Biochemist: How does a nanobody grip a site that mixes small and greasy side chains, an exposed tryptophan, histidines and an arginine? The target is a putative acetyltransferase from Hyphomicrobiales.

Target: MSKVNIERARSADGAGIATIYLTATAKLGFLPRRHNAADMWHHFSTMPTQQETWVAKHNGRIAAFLAISAGRPNWIDHLYVHPSAQNKNLGALLLDQAKISAPHGFQLWTFRQNRGAQRFYRRHGLTIAERTDGRRNEEHLADLRYVWRPTKGL

Starting nanobody: QVQLQESGGGLVQPGGSLRLSCAASGDTSNIQVVGWYRQAPGHQRELVAVKESDGSTYYTESVKGRFTISRDNARKMVYLQMNSLKPEDTAVYYCNAVKLVGEDDIITVADYWGQGTQVTVSS

Predicted complex (target, then binder):
Amino acid sequence: MSKVNIERARSADGAGIATIYLTATAKLGFLPRRHNAADMWHHFSTMPTQQETWVAKHNGRIAAFLAISAGRPNWIDHLYVHPSAQNKNLGALLLDQAKISAPHGFQLWTFRQNRGAQRFYRRHGLTIAERTDGRRNEEHLADLRYVWRPTKGL
Amino acid sequence: QVQLQESGGGLVQPGGSLRLSCAASGDTSNIQVVGWYRQAPGHQRELVAVKESDGSTYYTESVKGRFTISRDNARKMVYLQMNSLKPEDTAVYYCNAVKLVGEDDIITVADYWGQGTQVTVSS
């Protein structure tokens, strides 16, 4: 049996996190060219020391990551897995961690063209709260704000 | 299973130049990213330069225009050319290589680091 652990990320995980981000986003055909990649490398490689970050590790190696920030409700800023079929199960484990970390709810943006992410979020209990034409985001792509709320207790 | 060994560090005066080398050995296939990081005493390790497998390069702002990362795949070498060196560039410099590996049908990140080479820029 493969062993998968969900762990709080540490500074040593930064290069792996950056690599997952870059390889995962390279597979998204609708995304425009990356802007300011040095800032992106710096941001993701240092993210474990700057915000709540979780990693899914398989046999001690990073396979996926989750980043959460403050908000009302909390934001999922990033949830990335390598786009292999087996890695997608790790996304579900990280989303369960997000529900533990933000038990009163969380929200996230995804692009309308990212149909796989939309199916994944709907399957895990998120619903659309907002649709935009994308004028305000850097990519100028229409996006959707998804929200998760617990079914009871609020 | 990648081994990295840096060389080329040393003492240099402000305005001088150094070329760091990083020899890679072992299973160097499928390396996605190579890079140089540095750590000064009392600071966290910071990104200096990255080169992706598609040839894209990225530099932290404080070294843009002064440093150049390059890679020689035939010789399994990664280089950092450092020009116009400043006292603020004093640090231990680490070579980094990152590859994707498949294990049990799960794609993971394997990252490798050298032992570091000291660069000292002093009056």

Structural biologist: It has to cover nonpolar surface while leaving polar groups a partner or water. Every structure and binding outcome here is a computed prediction, not a measurement. Numbering is sequential along each chain, not an antibody scheme.

Biochemist: The starting nanobody is our baseline. Its CDR3 Glu103 hydrogen-bonds to target Asn59 and forms a salt bridge with Arg61. Does Glu103Asp hold on as well?

Structural biologist: No, it is predicted to hold far less well, with no reliable pose. Aspartate keeps the charge but may be too short to reach both partners.

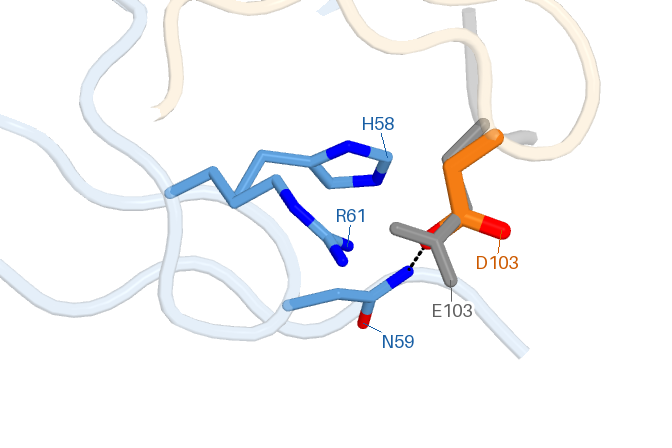
Glu103Asp near target His58, Asn59 and Arg61, with the old side chain gray, the new one orange and the target blue. The close-ups each come from a single predicted structure, whose polar contacts are dashed; only those that persist from model to model count as bonds in the text.

Biochemist: Thr108 in CDR3 rests against target His58 and Arg61. Does Thr108Asn give the target a stronger partner?

Structural biologist: No, a far weaker one in the prediction, with no convincing placement. Threonine's compact, branched shape may fit better than an amide.

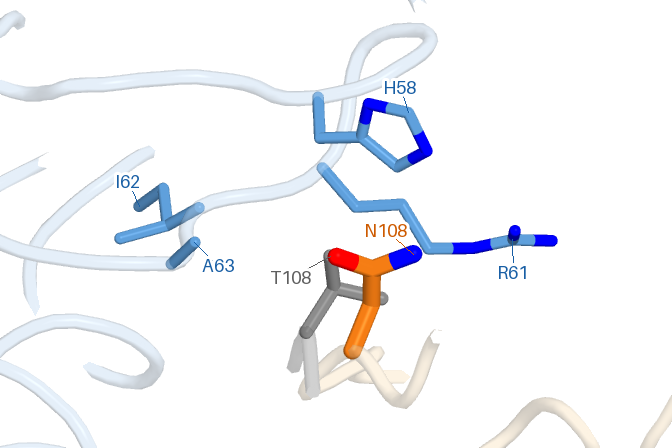
Thr108Asn, overlaid on the baseline pose, with target His58, Arg61, Ile62 and Ala63.

Biochemist: Leu100 in CDR3 touches target Thr23. Would Leu100Gly with Glu103Gln, at the Arg61 salt bridge, hurt the grip?

Structural biologist: Yes, predicted binding weakens sharply and the pose is uncertain. A packing side chain and a charge vanish together, so either could matter.

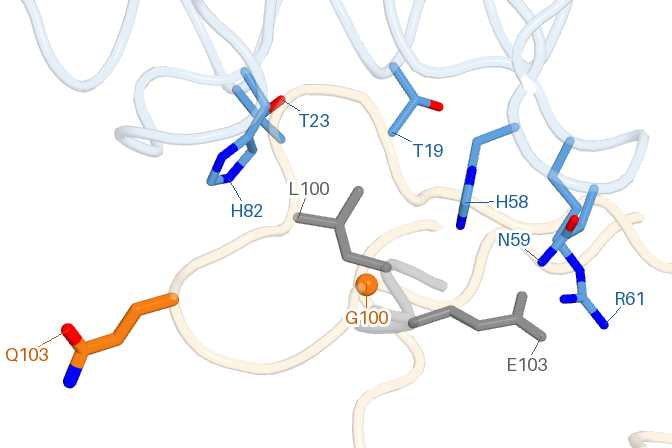
Leu100Gly and Glu103Gln, overlaid on the baseline pose, with target Thr23, Asn59 and Arg61.

Biochemist: Does binding rise with Glu103Gln alone, facing target Asn59 and Arg61?

Structural biologist: No, computed binding falls steeply, again without a dependable pose. This baseline seems to need the salt bridge, and the previous loss cannot be pinned on glycine.

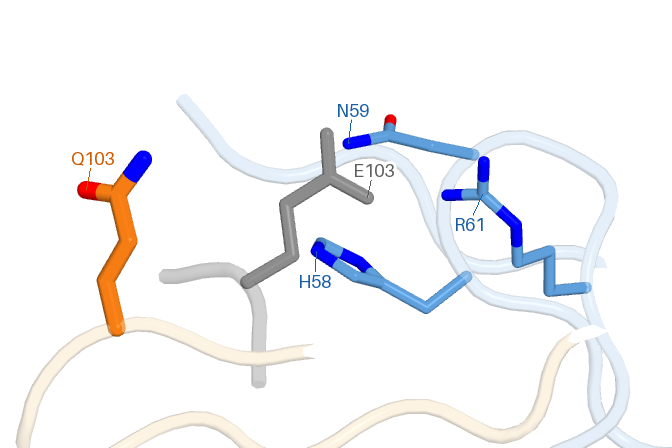
Glu103Gln, overlaid on the baseline pose, with target His58, Asn59 and Arg61.

Biochemist: The nanobody's CDR2 Tyr58 lies against target Ala38 and Trp41, and its CDR3 Ile106 against target His58. Tyr58His with Ile106Met: gain, loss or wash?

Structural biologist: A large predicted loss. No trustworthy complex emerges to show whether the smaller ring or the more flexible chain is responsible.

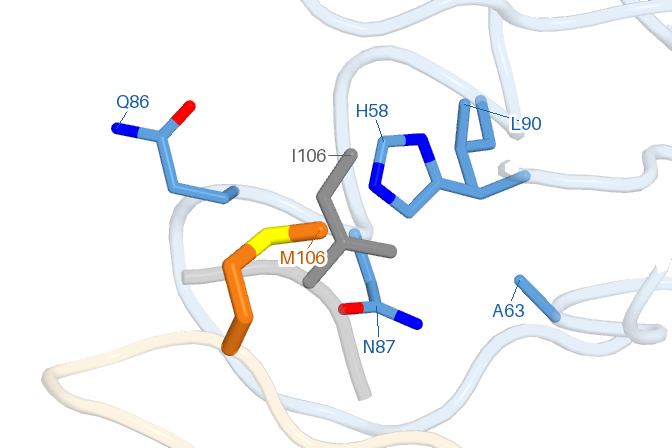
Ile106Met, overlaid on the baseline pose, with target His58, Ala63 and Leu90.

Biochemist: Glu52 in CDR2 hydrogen-bonds to target Trp41. Does Glu52Leu hold on as well?

Structural biologist: Yes, and far better by prediction, so it becomes the baseline. Leucine nestles against target Ala37, Ala38 and Trp41, a nonpolar patch that probably prefers hydrocarbon to a carboxylate. The nanobody's Gln32 also gains target Thr19 and Thr23, and its Ser56 bonds to the Ala38 backbone, while its Tyr58 leaves Trp41 and Val101 eases off Arg61.

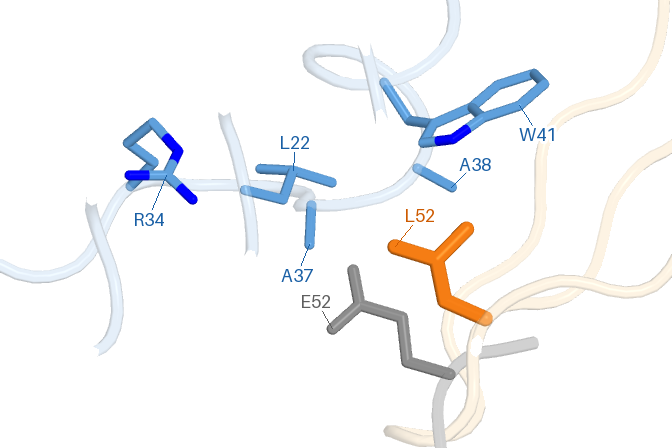
Glu52Leu with target Ala37, Ala38 and Trp41.

Biochemist: Glu103 still engages target Asn59 and Arg61. With Leu52 present, does Glu103Gln make a stronger partner?

Structural biologist: No, an equivalent one is predicted, and the baseline keeps Glu103. Glutamine trades both bonds for packing on target His58, while the nanobody's Leu100 picks up target His82. Perhaps better anchoring at Leu52 makes the salt bridge dispensable.

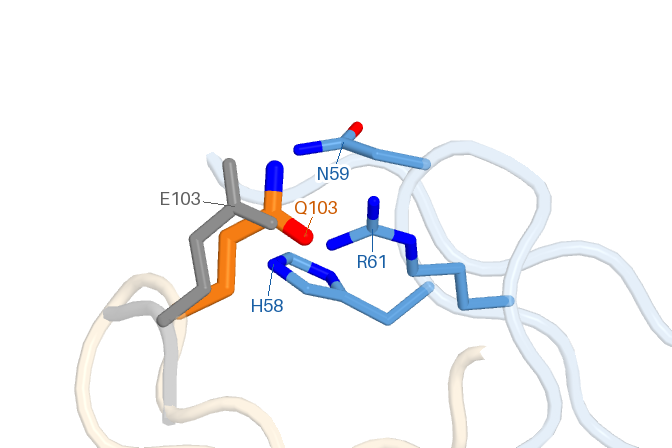
Glu103Gln with target His58, Asn59 and Arg61.

Biochemist: In CDR3, Val101 grazes target Arg61, and Asp104 packs and hydrogen-bonds with target His58. Would Val101Asp with Asp104Pro hurt the grip?

Structural biologist: Yes, modelled binding weakens greatly, with no settled pose. Proline cannot make that side-chain bond and restricts the loop, but the new aspartate could also be responsible.

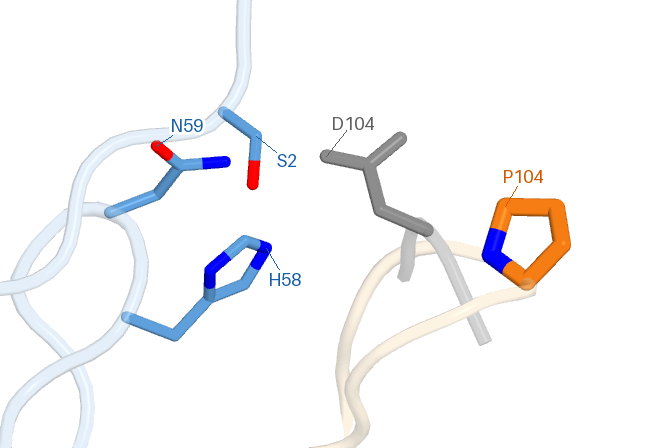
Asp104Pro, overlaid on the baseline pose, with target Ser2, His58 and Asn59.

Biochemist: In CDR3, Ile107 touches target His82. Val109 sits against target Gly16, Thr19 and Ile20 and bonds backbone to backbone with Ile62. Does binding rise after Ile107His with Val109Asn?

Structural biologist: No, predicted binding falls a long way, leaving the pose in doubt. Both substitutions make a greasy contact polar, plausibly spoiling the packing.

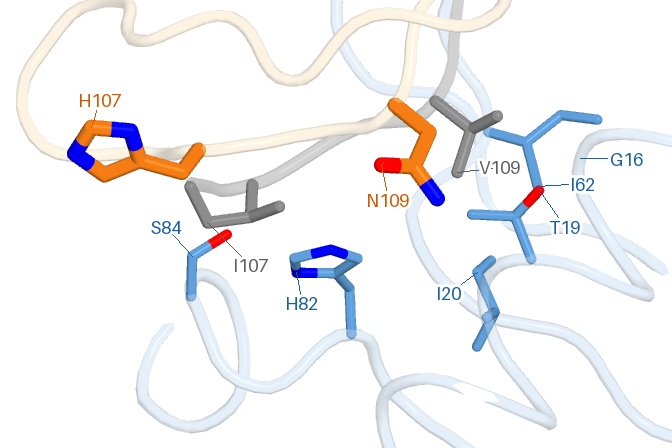
Ile107His and Val109Asn with target Gly16, Thr19, Ile20 and His82.

Biochemist: CDR1 Val33 contacts target Trp41, and CDR3 Val98 contacts target Thr19. Val33Ser with Val98Met: gain, loss or wash?

Structural biologist: A predicted gain, and both join Leu52 in the baseline. Serine still touches Trp41, while the longer methionine reaches target Ala15. The nanobody's Val101 regains Arg61 and its Tyr58 loses Ala38. Methionine's reach may help, but neither substitution appears alone.

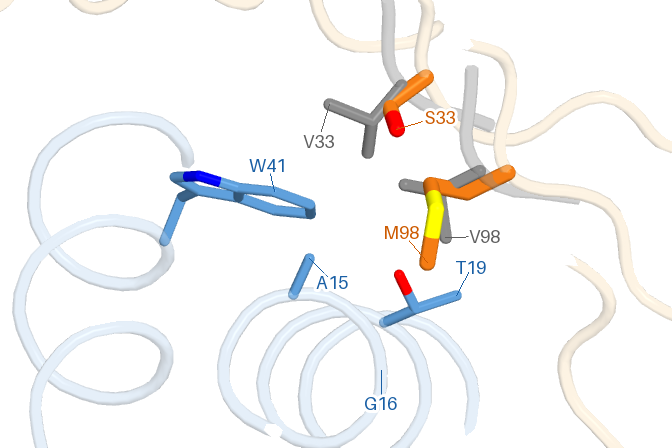
Val33Ser and Val98Met with target Ala15, Thr19 and Trp41.

Biochemist: Asp54 in CDR2 only brushes target Ala37. Does Asp54Trp hold on as well?

Structural biologist: No, it is expected to hold far less well. Tryptophan and the nanobody's Leu52 both reach target Leu22, and its Tyr58 recovers Ala38. These added contacts do not explain the loss.

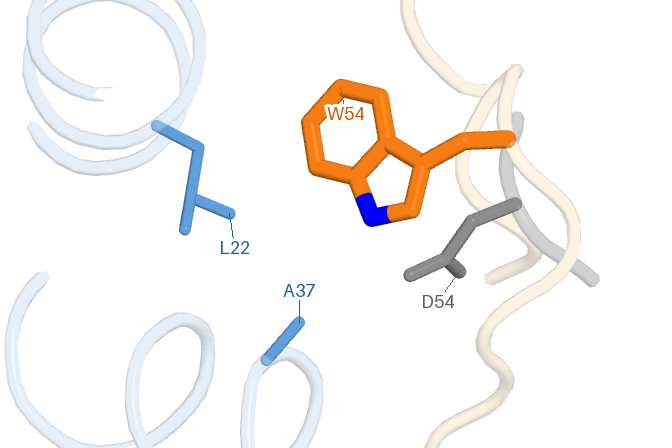
Asp54Trp with target Leu22 and Ala37.

Biochemist: Ser56 in CDR2 now skims target Ala37 and Ala38. Does Ser56Arg make a stronger partner?

Structural biologist: No, a weaker one in the model. Arginine lies against Ala37 but approaches target Arg33. Repulsion may outweigh a new salt bridge between Arg33 and the nanobody's Asp54. Its Leu52 also slips from target Ala37 toward Leu22, and Val109 loses Gly16.

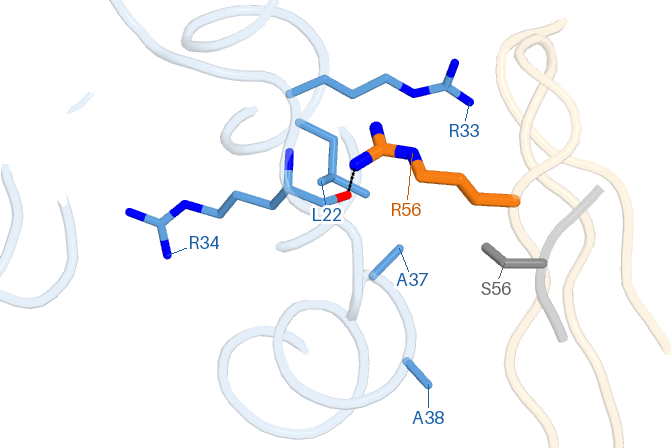
Ser56Arg with target Arg33, Ala37 and Ala38.

Biochemist: Val109 still covers target Gly16, Thr19 and Ile20, and its neighbor Ala110 touches target Arg61. Would Val109Asn with Ala110Leu hurt the grip?

Structural biologist: Yes, severely by prediction, with no credible pose. Both mutants carrying Asn109 lose heavily, suggesting a need for nonpolar packing there, though each has a second substitution.

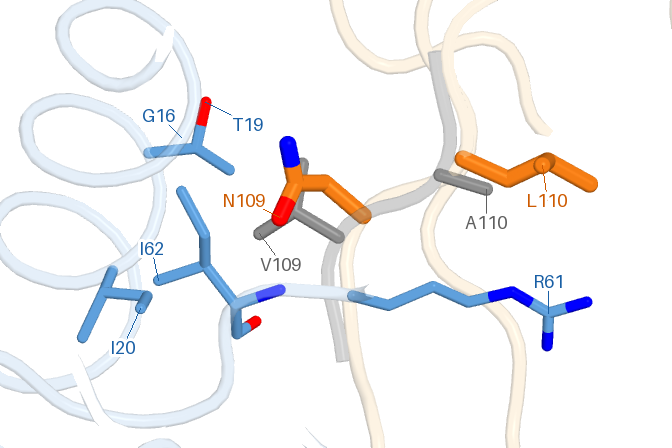
Val109Asn and Ala110Leu with target Thr19, Ile20, Arg61 and Ile62.

Biochemist: Leu52 rests on target Ala37 and Trp41. Does binding rise after Leu52Gly?

Structural biologist: No, computed binding drops sharply. The nanobody adopts a different pose, with glycine just grazing target Ala15. So leucine's advantage probably involves filling that patch, beyond merely removing glutamate's charge.

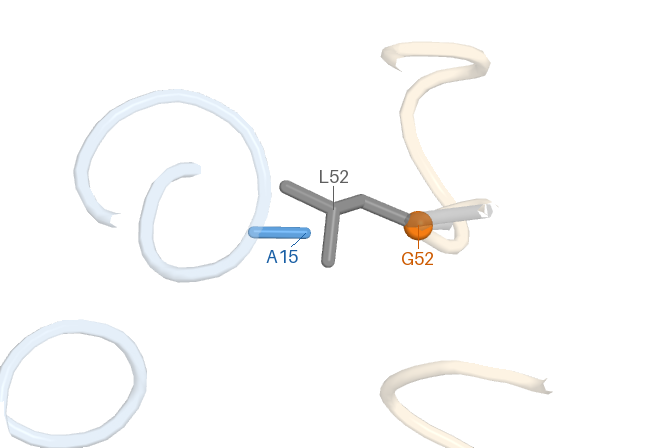
Leu52Gly near target Ala15, with the baseline overlaid on the mutant's pose.

Biochemist: Leu100 touches target Thr23, while Glu103 engages target His58, Asn59 and Arg61. Leu100Trp with Glu103Ser: gain, loss or wash?

Structural biologist: A large predicted loss. Tryptophan meets target Ile20 and His82 instead, and serine makes only a backbone hydrogen bond to target His58. The nanobody's Gln32, Leu52 and Val109 each lose a contact, although Leu52 and Tyr58 gain others. The bulky ring may shift the interface, but serine's share is unknown.

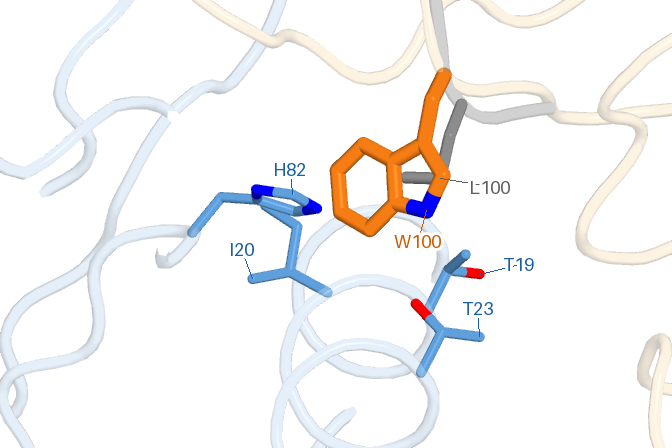
Leu100Trp with target Ile20, Thr23 and His82.

Biochemist: Ser56 lightly touches target Ala37 and Ala38, and Thr108 lies against target His58, Arg61 and Ile62. Does Ser56Asn with Thr108Arg hold on as well?

Structural biologist: No, it is predicted to hold less well. Asparagine remains peripheral. Arginine hydrogen-bonds to target His58 and reaches Ala63, but sits close to Arg61, which loses its salt bridge with the nanobody's Glu103. Repulsion is plausible, though the substitutions are not separated.

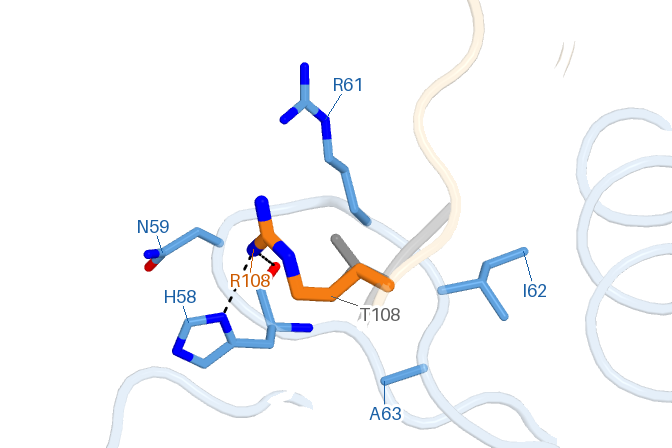
Thr108Arg with target His58, Arg61 and Ala63.

Biochemist: Which design comes out best overall?

Structural biologist: The one carrying Val33Ser, Glu52Leu and Val98Met. It is predicted to bind far better than the start, with a confidently modelled interface.

Final nanobody: QVQLQESGGGLVQPGGSLRLSCAASGDTSNIQSVGWYRQAPGHQRELVAVKLSDGSTYYTESVKGRFTISRDNARKMVYLQMNSLKPEDTAVYYCNAMKLVGEDDIITVADYWGQGTQVTVSS

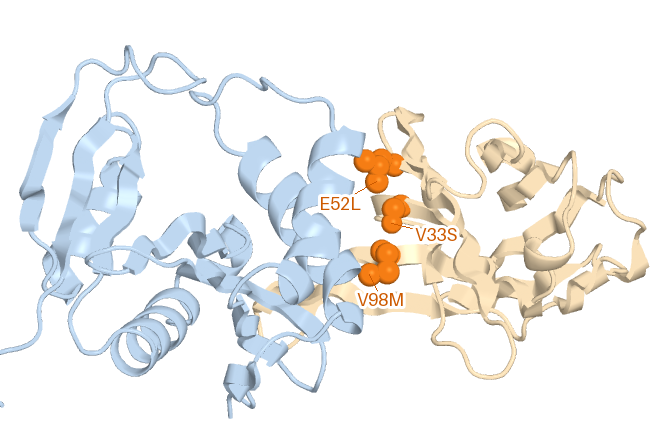
The final complex, with the target pale blue, the nanobody pale orange and the substituted side chains as orange spheres.

Biochemist: What does this target want from a binder?

Structural biologist: The predictions most clearly favor a nonpolar side chain, leucine here, at nanobody position 52, against target Ala37 and Trp41. They also favor Ser33 and Met98 as a pair. CDR3 carries much of the remaining interface: greasy Leu100, Ile106, Ile107 and Val109, compact Thr108, and Asp104 bonded to target His58, though most are changed only in pairs. Glu103 suits target Arg61, with glutamine tolerated in the Leu52 baseline. The predictions argue against shortening residue 103, polar replacements at 109, tryptophan at 54 and perhaps 100, and positive charge beside target Arg33 or Arg61.